Biochemist: The target is a MarR family transcriptional regulator from Pseudomonadota: MLARLAQTLEPVRFNALKRGIKGITQKMLTQTLRKLERDGLISCKVFNTVPVTVEYALTPLGDTLTETVATLAHWAEKNIDAVLTAQAAWDARQQAASDAEV

The starting design is a 65-residue minibinder: SPVLMTIVKFIVFLIAVYVERGMSKEAIRGLINLARLILDYIGEDSEEIRQIRSFLDEKEKELNQ

Modelled complex:
Amino acid sequence: MLARLAQTLEPVRFNALKRGIKGITQKMLTQTLRKLERDGLISCKVFNTVPVTVEYALTPLGDTLTETVATLAHWAEKNIDAVLTAQAAWDARQQAASDAEV
Amino acid sequence: SPVLMTIVKFIVFLIAVYVERGMSKEAIRGLINLARLILDYIGEDSEEIRQIRSFLDEKEKELNQ
């Protein structure tokens, strides 16, 4: 078993997530977080601070998905070049077949 | 597929957290690569997907600095 998982993913503030997201609107970030909350993968906690603080954390279900995603991400990191090479070879064969029909 | 989009969005969330927390570049790069593969499999071209691809591109640029 890969023992990579024991990430202590402490709750993260919405504003910290927003600072890291160039090119994505706050509307899209909010919609994404709401969907993940609806799916039971993250939880939202609102603190009565000044200004109001909103934090997100993984649920137990979200933790299990994180483990699975991390394993797949490791595979992808090691294998992305092979996948791209196979795609290029396939695309070249399709183009050659199309050209031969002229 | 709604399920594949959920997984992609969850990956986006993880990337944002990992970058903020200074997690390993290898882990973040793996998440970026996985998200791209899933988006390629979905094969759709929507504003949401274009924004997700833009996010992934920006984070990859940040890793390479």
């Amino acid at each position: 078993m890969l023992a990579r998982l024991a990430q202590t993913l402490e709750p993260v503030r919405f504003n910290a997530l927003k600072r890291g997201i160039k090119g994505i609107t706050q509307k899209m970030l909010t919609q994404t977080l709401r969907k993940l909350e609806r799916d039971g993968l993250i939880s939202c906690k609102v603190f009565n601070t000044v200004p109001v603080t909103v934090e997100y954390a993984l649920t137990p279900l979200g933790d299990t998905l994180t483990e699975t995603v991390a394993t797949l991400a490791h595979w992808a990191e090691k294998n992305i070049d092979a996948v791209l090479t196979a795609q290029a070879a396939w695309d070249a064969r399709q183009q050659a077949a199309s050209d031969a029909e002229v | 597929s709604p399920v594949l989009m959920t997984i992609v969005k969850f990956i986006v969330f993880l990337i944002a957290v990992y970058v903020e927390r200074g997690m390993s570049k290898e882990a973040i790069r793996g998440l970026i690569n996985l998200a791209r593969l899933i988006l390629d499999y979905i094969g759709e071209d929507s504003e949401e997907i274009r924004q997700i691809r833009s996010f992934l591109d920006e984070k990859e640029k940040e890793l390479n600095q």

How does it sit on the target?

Structural biologist: Its first helix lays F10, F13 and L14 against a largely hydrophobic surface that includes target L36, I42 and V69. The second follows the target helix bearing A73 and I80, and the third meets the target from G20 to M28. All structures and outcomes here are computed predictions, not laboratory measurements.

Biochemist: The first round tries F to W at position 13. Which binds more tightly, the variant or the starting design?

Structural biologist: The starting design is predicted to, and remains the incumbent. Binder F13 nestles among target V12, L17, L33, L36 and I42. Tryptophan reaches target L58 but loses V12, L17 and L33, suggesting that the larger ring fits this pocket poorly.

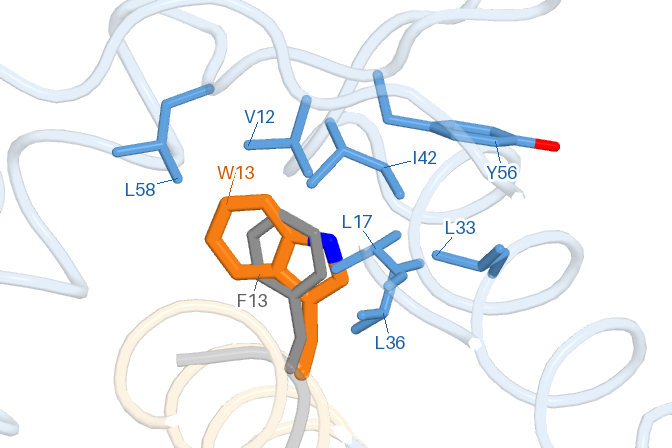
F to W at position 13, with the old side chain gray, the new one orange, and target residues including L17, L36 and I42 blue. Throughout, dashed lines are the polar contacts of just the one model drawn; the description keeps to bonds found in a majority of the models.

Biochemist: Does L to M at position 37 make the binder stickier?

Structural biologist: No, it is predicted to be about equally sticky, so leucine stays. On helix 2, methionine keeps the contact with target I80 and adds W75, without evident benefit.

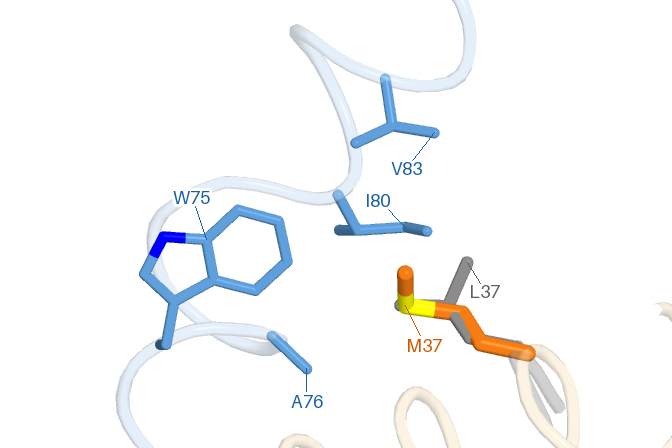
L to M at position 37, beside target W75 and I80.

Biochemist: Is Q to Y at position 51, with F to Y at position 55, beneficial, detrimental or neutral?

Structural biologist: Detrimental, by prediction. On helix 3, Y51 keeps target M28 and adds G23, while Y55 keeps target I21 but loses I24. Contacts with target V12, K22 and D39 also drop away. Either substitution could be responsible.

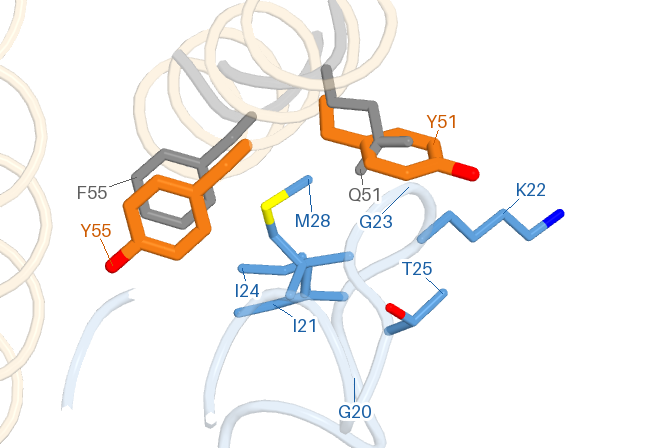
Q to Y at position 51 and F to Y at position 55, with target I21, G23, I24 and M28.

Biochemist: Compare S to P at position 24 with the incumbent. Which binds more tightly?

Structural biologist: Neither; the predictions look equivalent, and serine stays. Neither residue makes lasting contact with the target from this binder loop.

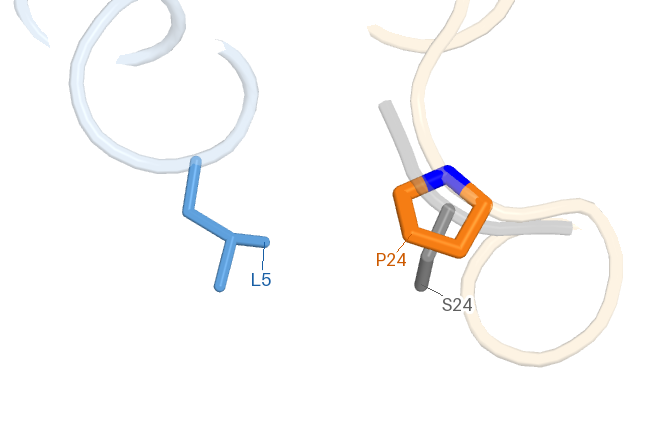
S to P at position 24, with target L5.

Biochemist: Do E to R at position 20 and L to Y at position 37 make it stickier?

Structural biologist: No, the pair is predicted to be less sticky. Binder R20 still touches target A16, but its positive charge cannot replace glutamate's salt bridge with target R19. Binder Y37 leaves target I80 and only grazes V83. Both losses could matter.

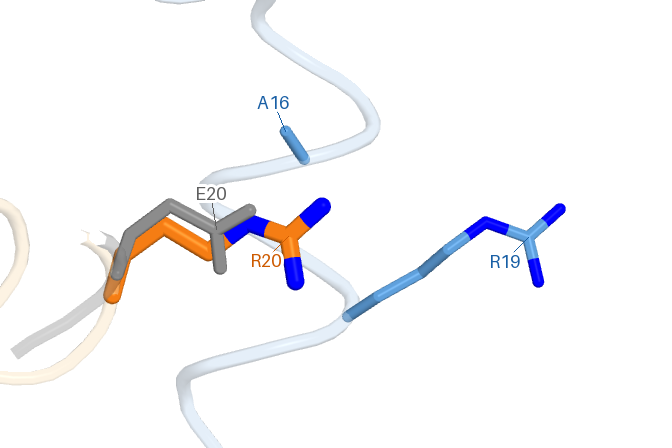
E to R at position 20, near target A16 and R19.

Biochemist: Which label fits F to E at position 13?

Structural biologist: Strongly detrimental in the prediction, which can no longer place the binder reliably. Burying a charge in the hydrophobic pocket that held phenylalanine is probably very costly.

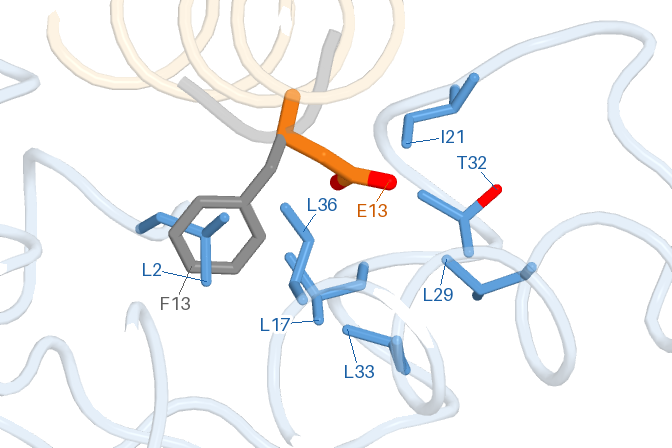
F to E at position 13, with target L17, L33 and L36.

Biochemist: With R to Q at position 21, does the variant or the incumbent bind more tightly?

Structural biologist: The variant is predicted to, and becomes the incumbent. On helix 1, arginine hydrogen-bonds to the backbone of target E10 and P11; glutamine keeps the E10 bond and packing. Elsewhere, binder V17 gains target L9 and binder Q51 hydrogen-bonds to target T25, although polar links to target D39 and R19 go. The shorter, neutral side chain may let the binder settle differently.

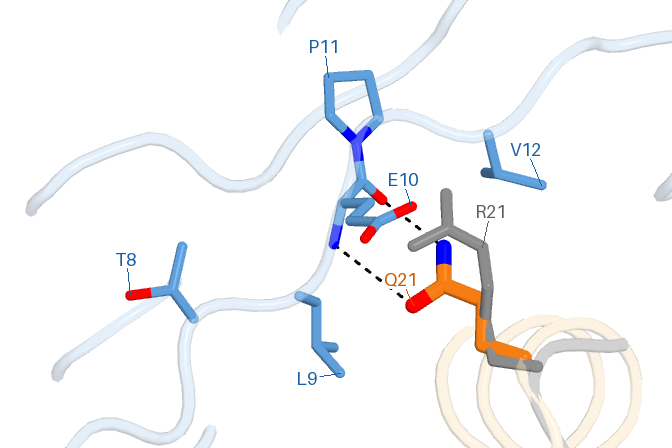
R to Q at position 21, beside target L9, E10 and P11.

Biochemist: Does L to G at position 34 make it stickier?

Structural biologist: No, less sticky, as modelled. Leucine on helix 2 rests against target L72 and A73, whereas glycine only skims L72 and A76. Binder L37 and I38 pick up contacts, apparently too little to replace the missing side chain. Glycine may also loosen the helix.

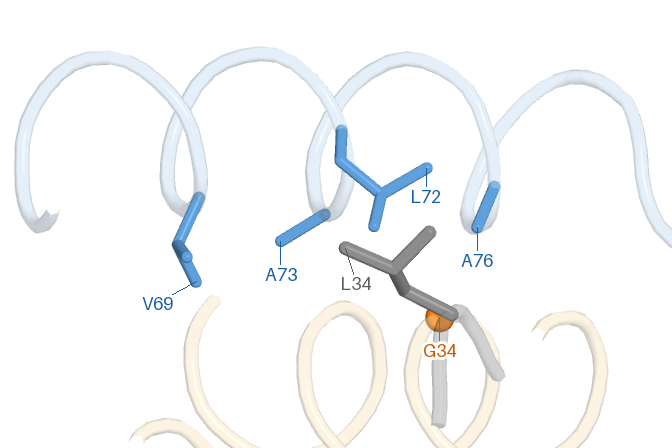
L to G at position 34, with target L72, A73 and A76.

Biochemist: Is E to S at position 48 beneficial, detrimental or neutral?

Structural biologist: Neutral in the prediction, so glutamate stays. Serine on helix 3 gives up most of the contact with target M28, suggesting that this contact contributes little.

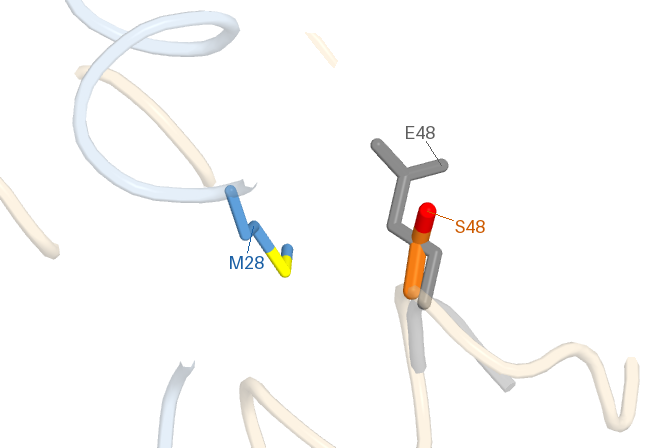
E to S at position 48, near target M28.

Biochemist: Compare Q to L at position 21 with the incumbent. Which holds more tightly?

Structural biologist: The incumbent is expected to. Leucine touches target L9, but its side chain cannot hydrogen-bond to the E10 backbone. Both arginine and glutamine make that bond, so a donor seems useful here.

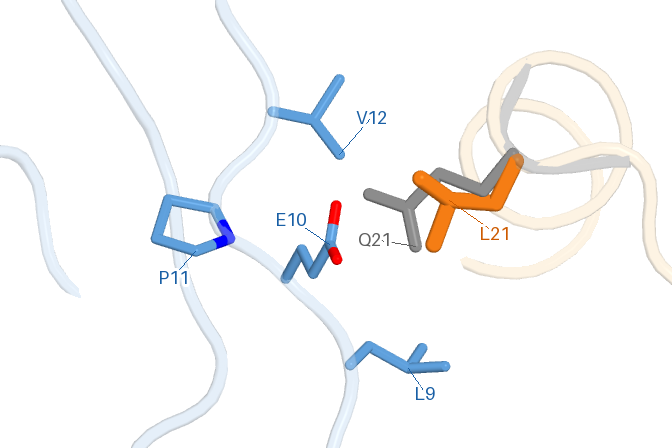
Q to L at position 21, beside target L9 and E10.

Biochemist: Do T to R at position 6 and N to A at position 33 make it stickier?

Structural biologist: Yes, they are predicted to, and both carry forward. Binder position 6 trades a hydrogen bond to target K35 for glancing contact with L36 and D39. Binder A33 keeps target A76 and I80 but loses the hydrogen bond to E77, while binder M23 gains target Q7 and L9. These contacts don't clearly explain the gain. Alanine's preference for helices might help, but neither substitution can be credited alone.

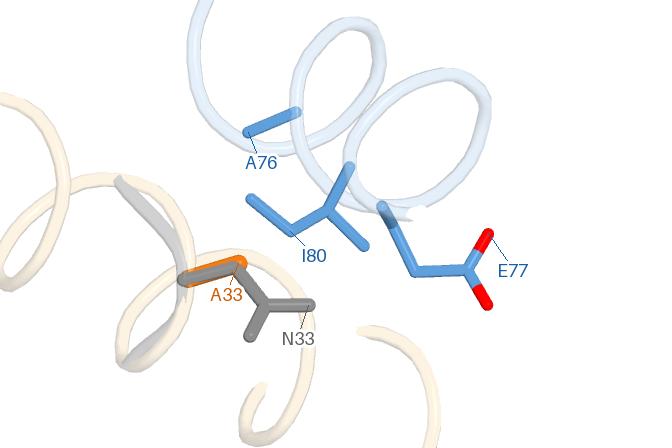
N to A at position 33, with target A76, E77 and I80.

Biochemist: How would you label A to L at position 16?

Structural biologist: Beneficial, as computed, making this the new incumbent. Alanine on helix 1 hardly reaches target L17, whereas leucine lies against L17, G20 and I21, probably filling vacant hydrophobic space. Binder E58 also gains a salt bridge with target K22, though binder Q51 loses its bond to the side chain of target T25.

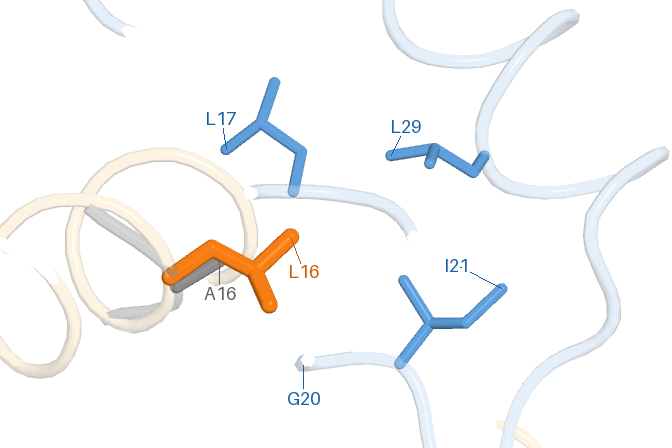
A to L at position 16, beside target L17, G20 and I21.

Biochemist: Take E to N at position 20 with Q to H at position 51. Which binds more tightly, variant or incumbent?

Structural biologist: The incumbent, by prediction. Binder N20 only brushes target A16, where glutamate sits firmly. Binder H51 keeps target M28 but loses I24 and the hydrogen bond to the T25 backbone. The salt bridge to target K22 goes too. The two effects cannot be separated.

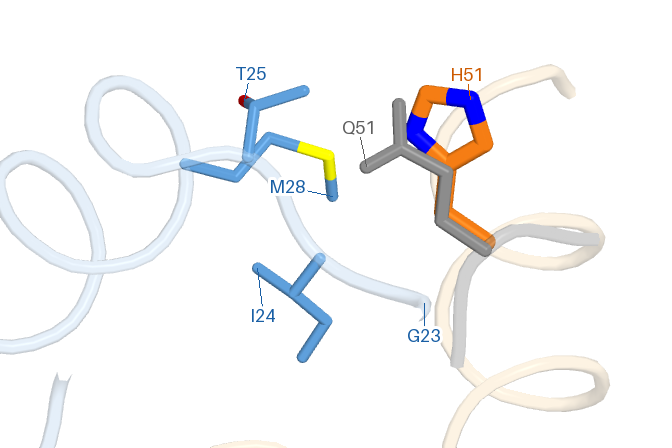
Q to H at position 51, with target I24, T25 and M28.

Biochemist: Do L to K at position 16 and F to I at position 55 make it stickier?

Structural biologist: No, it is predicted to be far less sticky, with no dependable bound arrangement. In the incumbent, both side chains meet target I21. Adding a charge and removing a ring may disrupt that shared hydrophobic patch, though either could dominate.

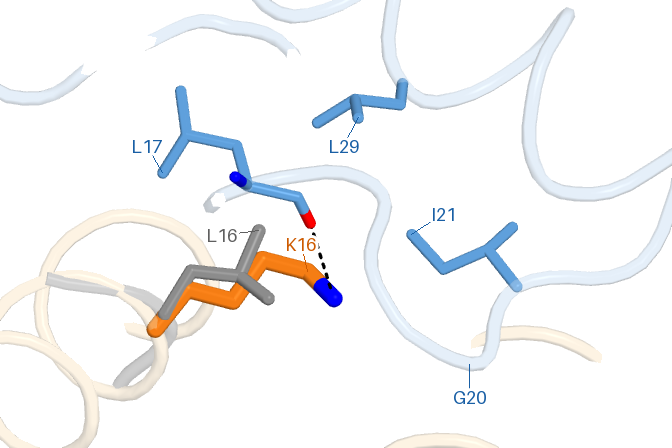
L to K at position 16, with target L17, I21 and L29.

Biochemist: Is F to W at position 55 beneficial, detrimental or neutral?

Structural biologist: Strongly detrimental, as modelled. Tryptophan keeps target I21 and I24, loses G23, and adds a hydrogen bond to the G20 backbone. Binder F10, M23 and Q51 also shed contacts. The bulkier ring may shift the whole binder, since the local changes hardly explain so large a drop.

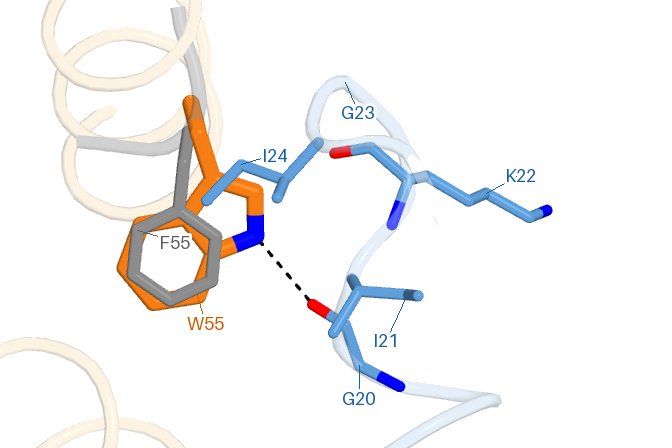
F to W at position 55, beside target G20, I21, G23 and I24.

Biochemist: Compare K to R at position 59 with the incumbent. Which binds more tightly?

Structural biologist: Neither is predicted to have the edge, so lysine stays. Both hydrogen-bond from helix 3 to the backbone of target G20, and arginine's added bond to the target K22 backbone brings no apparent advantage.

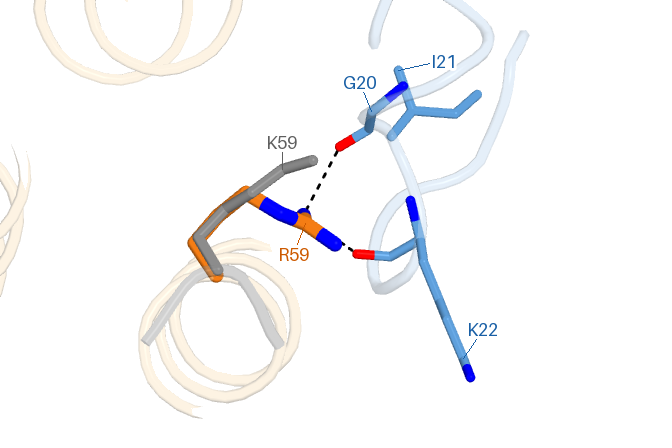
K to R at position 59, near target G20 and K22.

Biochemist: Do L to Y at position 37 and E to W at position 58 make it stickier?

Structural biologist: No, about equally sticky in the prediction, and neither is kept. Binder Y37 exchanges leucine's packing against target I80 for light touches on I80, V83 and Q87. Binder W58 still leans on target K22, without the salt bridge. Both changes may be tolerated, or their effects may cancel.

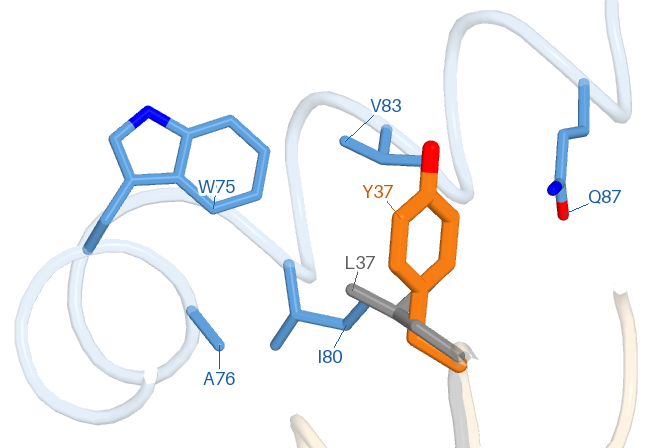
L to Y at position 37, with target I80, V83 and Q87.

Biochemist: Which label fits F to N at position 13?

Structural biologist: Strongly detrimental, by prediction. Phenylalanine sits against target L33, L36 and I42, but with asparagine the binder's placement becomes uncertain. Asparagine is uncharged, so losing the hydrophobic ring seems damaging even without a buried charge.

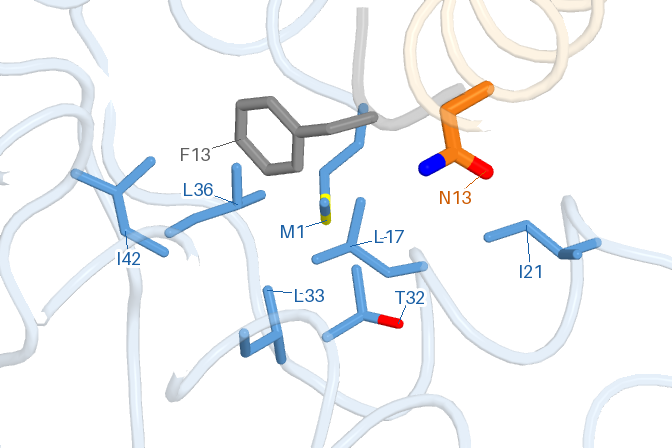
F to N at position 13, with target L33, L36 and I42.

Biochemist: Which design comes out best overall?

Structural biologist: The one combining T to R at position 6, A to L at position 16, R to Q at position 21 and N to A at position 33. It is predicted to bind far better than the start, with a confidently modelled interface. Its sequence is: SPVLMRIVKFIVFLILVYVEQGMSKEAIRGLIALARLILDYIGEDSEEIRQIRSFLDEKEKELNQ

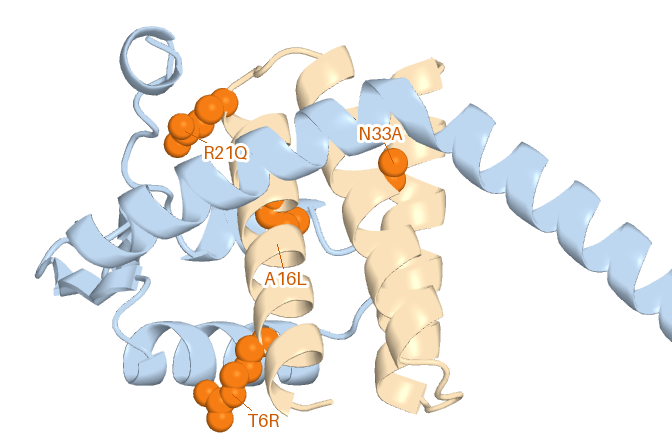
The final complex, with the target pale blue, the binder pale orange, and side chains that differ from the start as orange spheres.

Biochemist: What does this target want from a binder?

Structural biologist: The predictions favor a closely fitted hydrophobic core. Phenylalanine is preferred at binder positions 13 and 55, and leucine at 16 and 34. Binder F10 and L14 also lie in that core, although no round tests them.

Around it, they favor glutamine at binder position 21, bonded to the target E10 backbone. Binder Q51 similarly bonds to the target T25 backbone, though it is replaced only in paired substitutions. Binder R6 and A33 are favored together, and in the final model R6 forms a salt bridge with target D39, despite lying near the like charge of target R38. Single substitutions at binder positions 24, 37, 48 and 59 make little difference, even when they add contacts.

The predictions disfavor tryptophan at binder positions 13 or 55, polar or charged residues at 13, glycine at 34 and leucine at 21.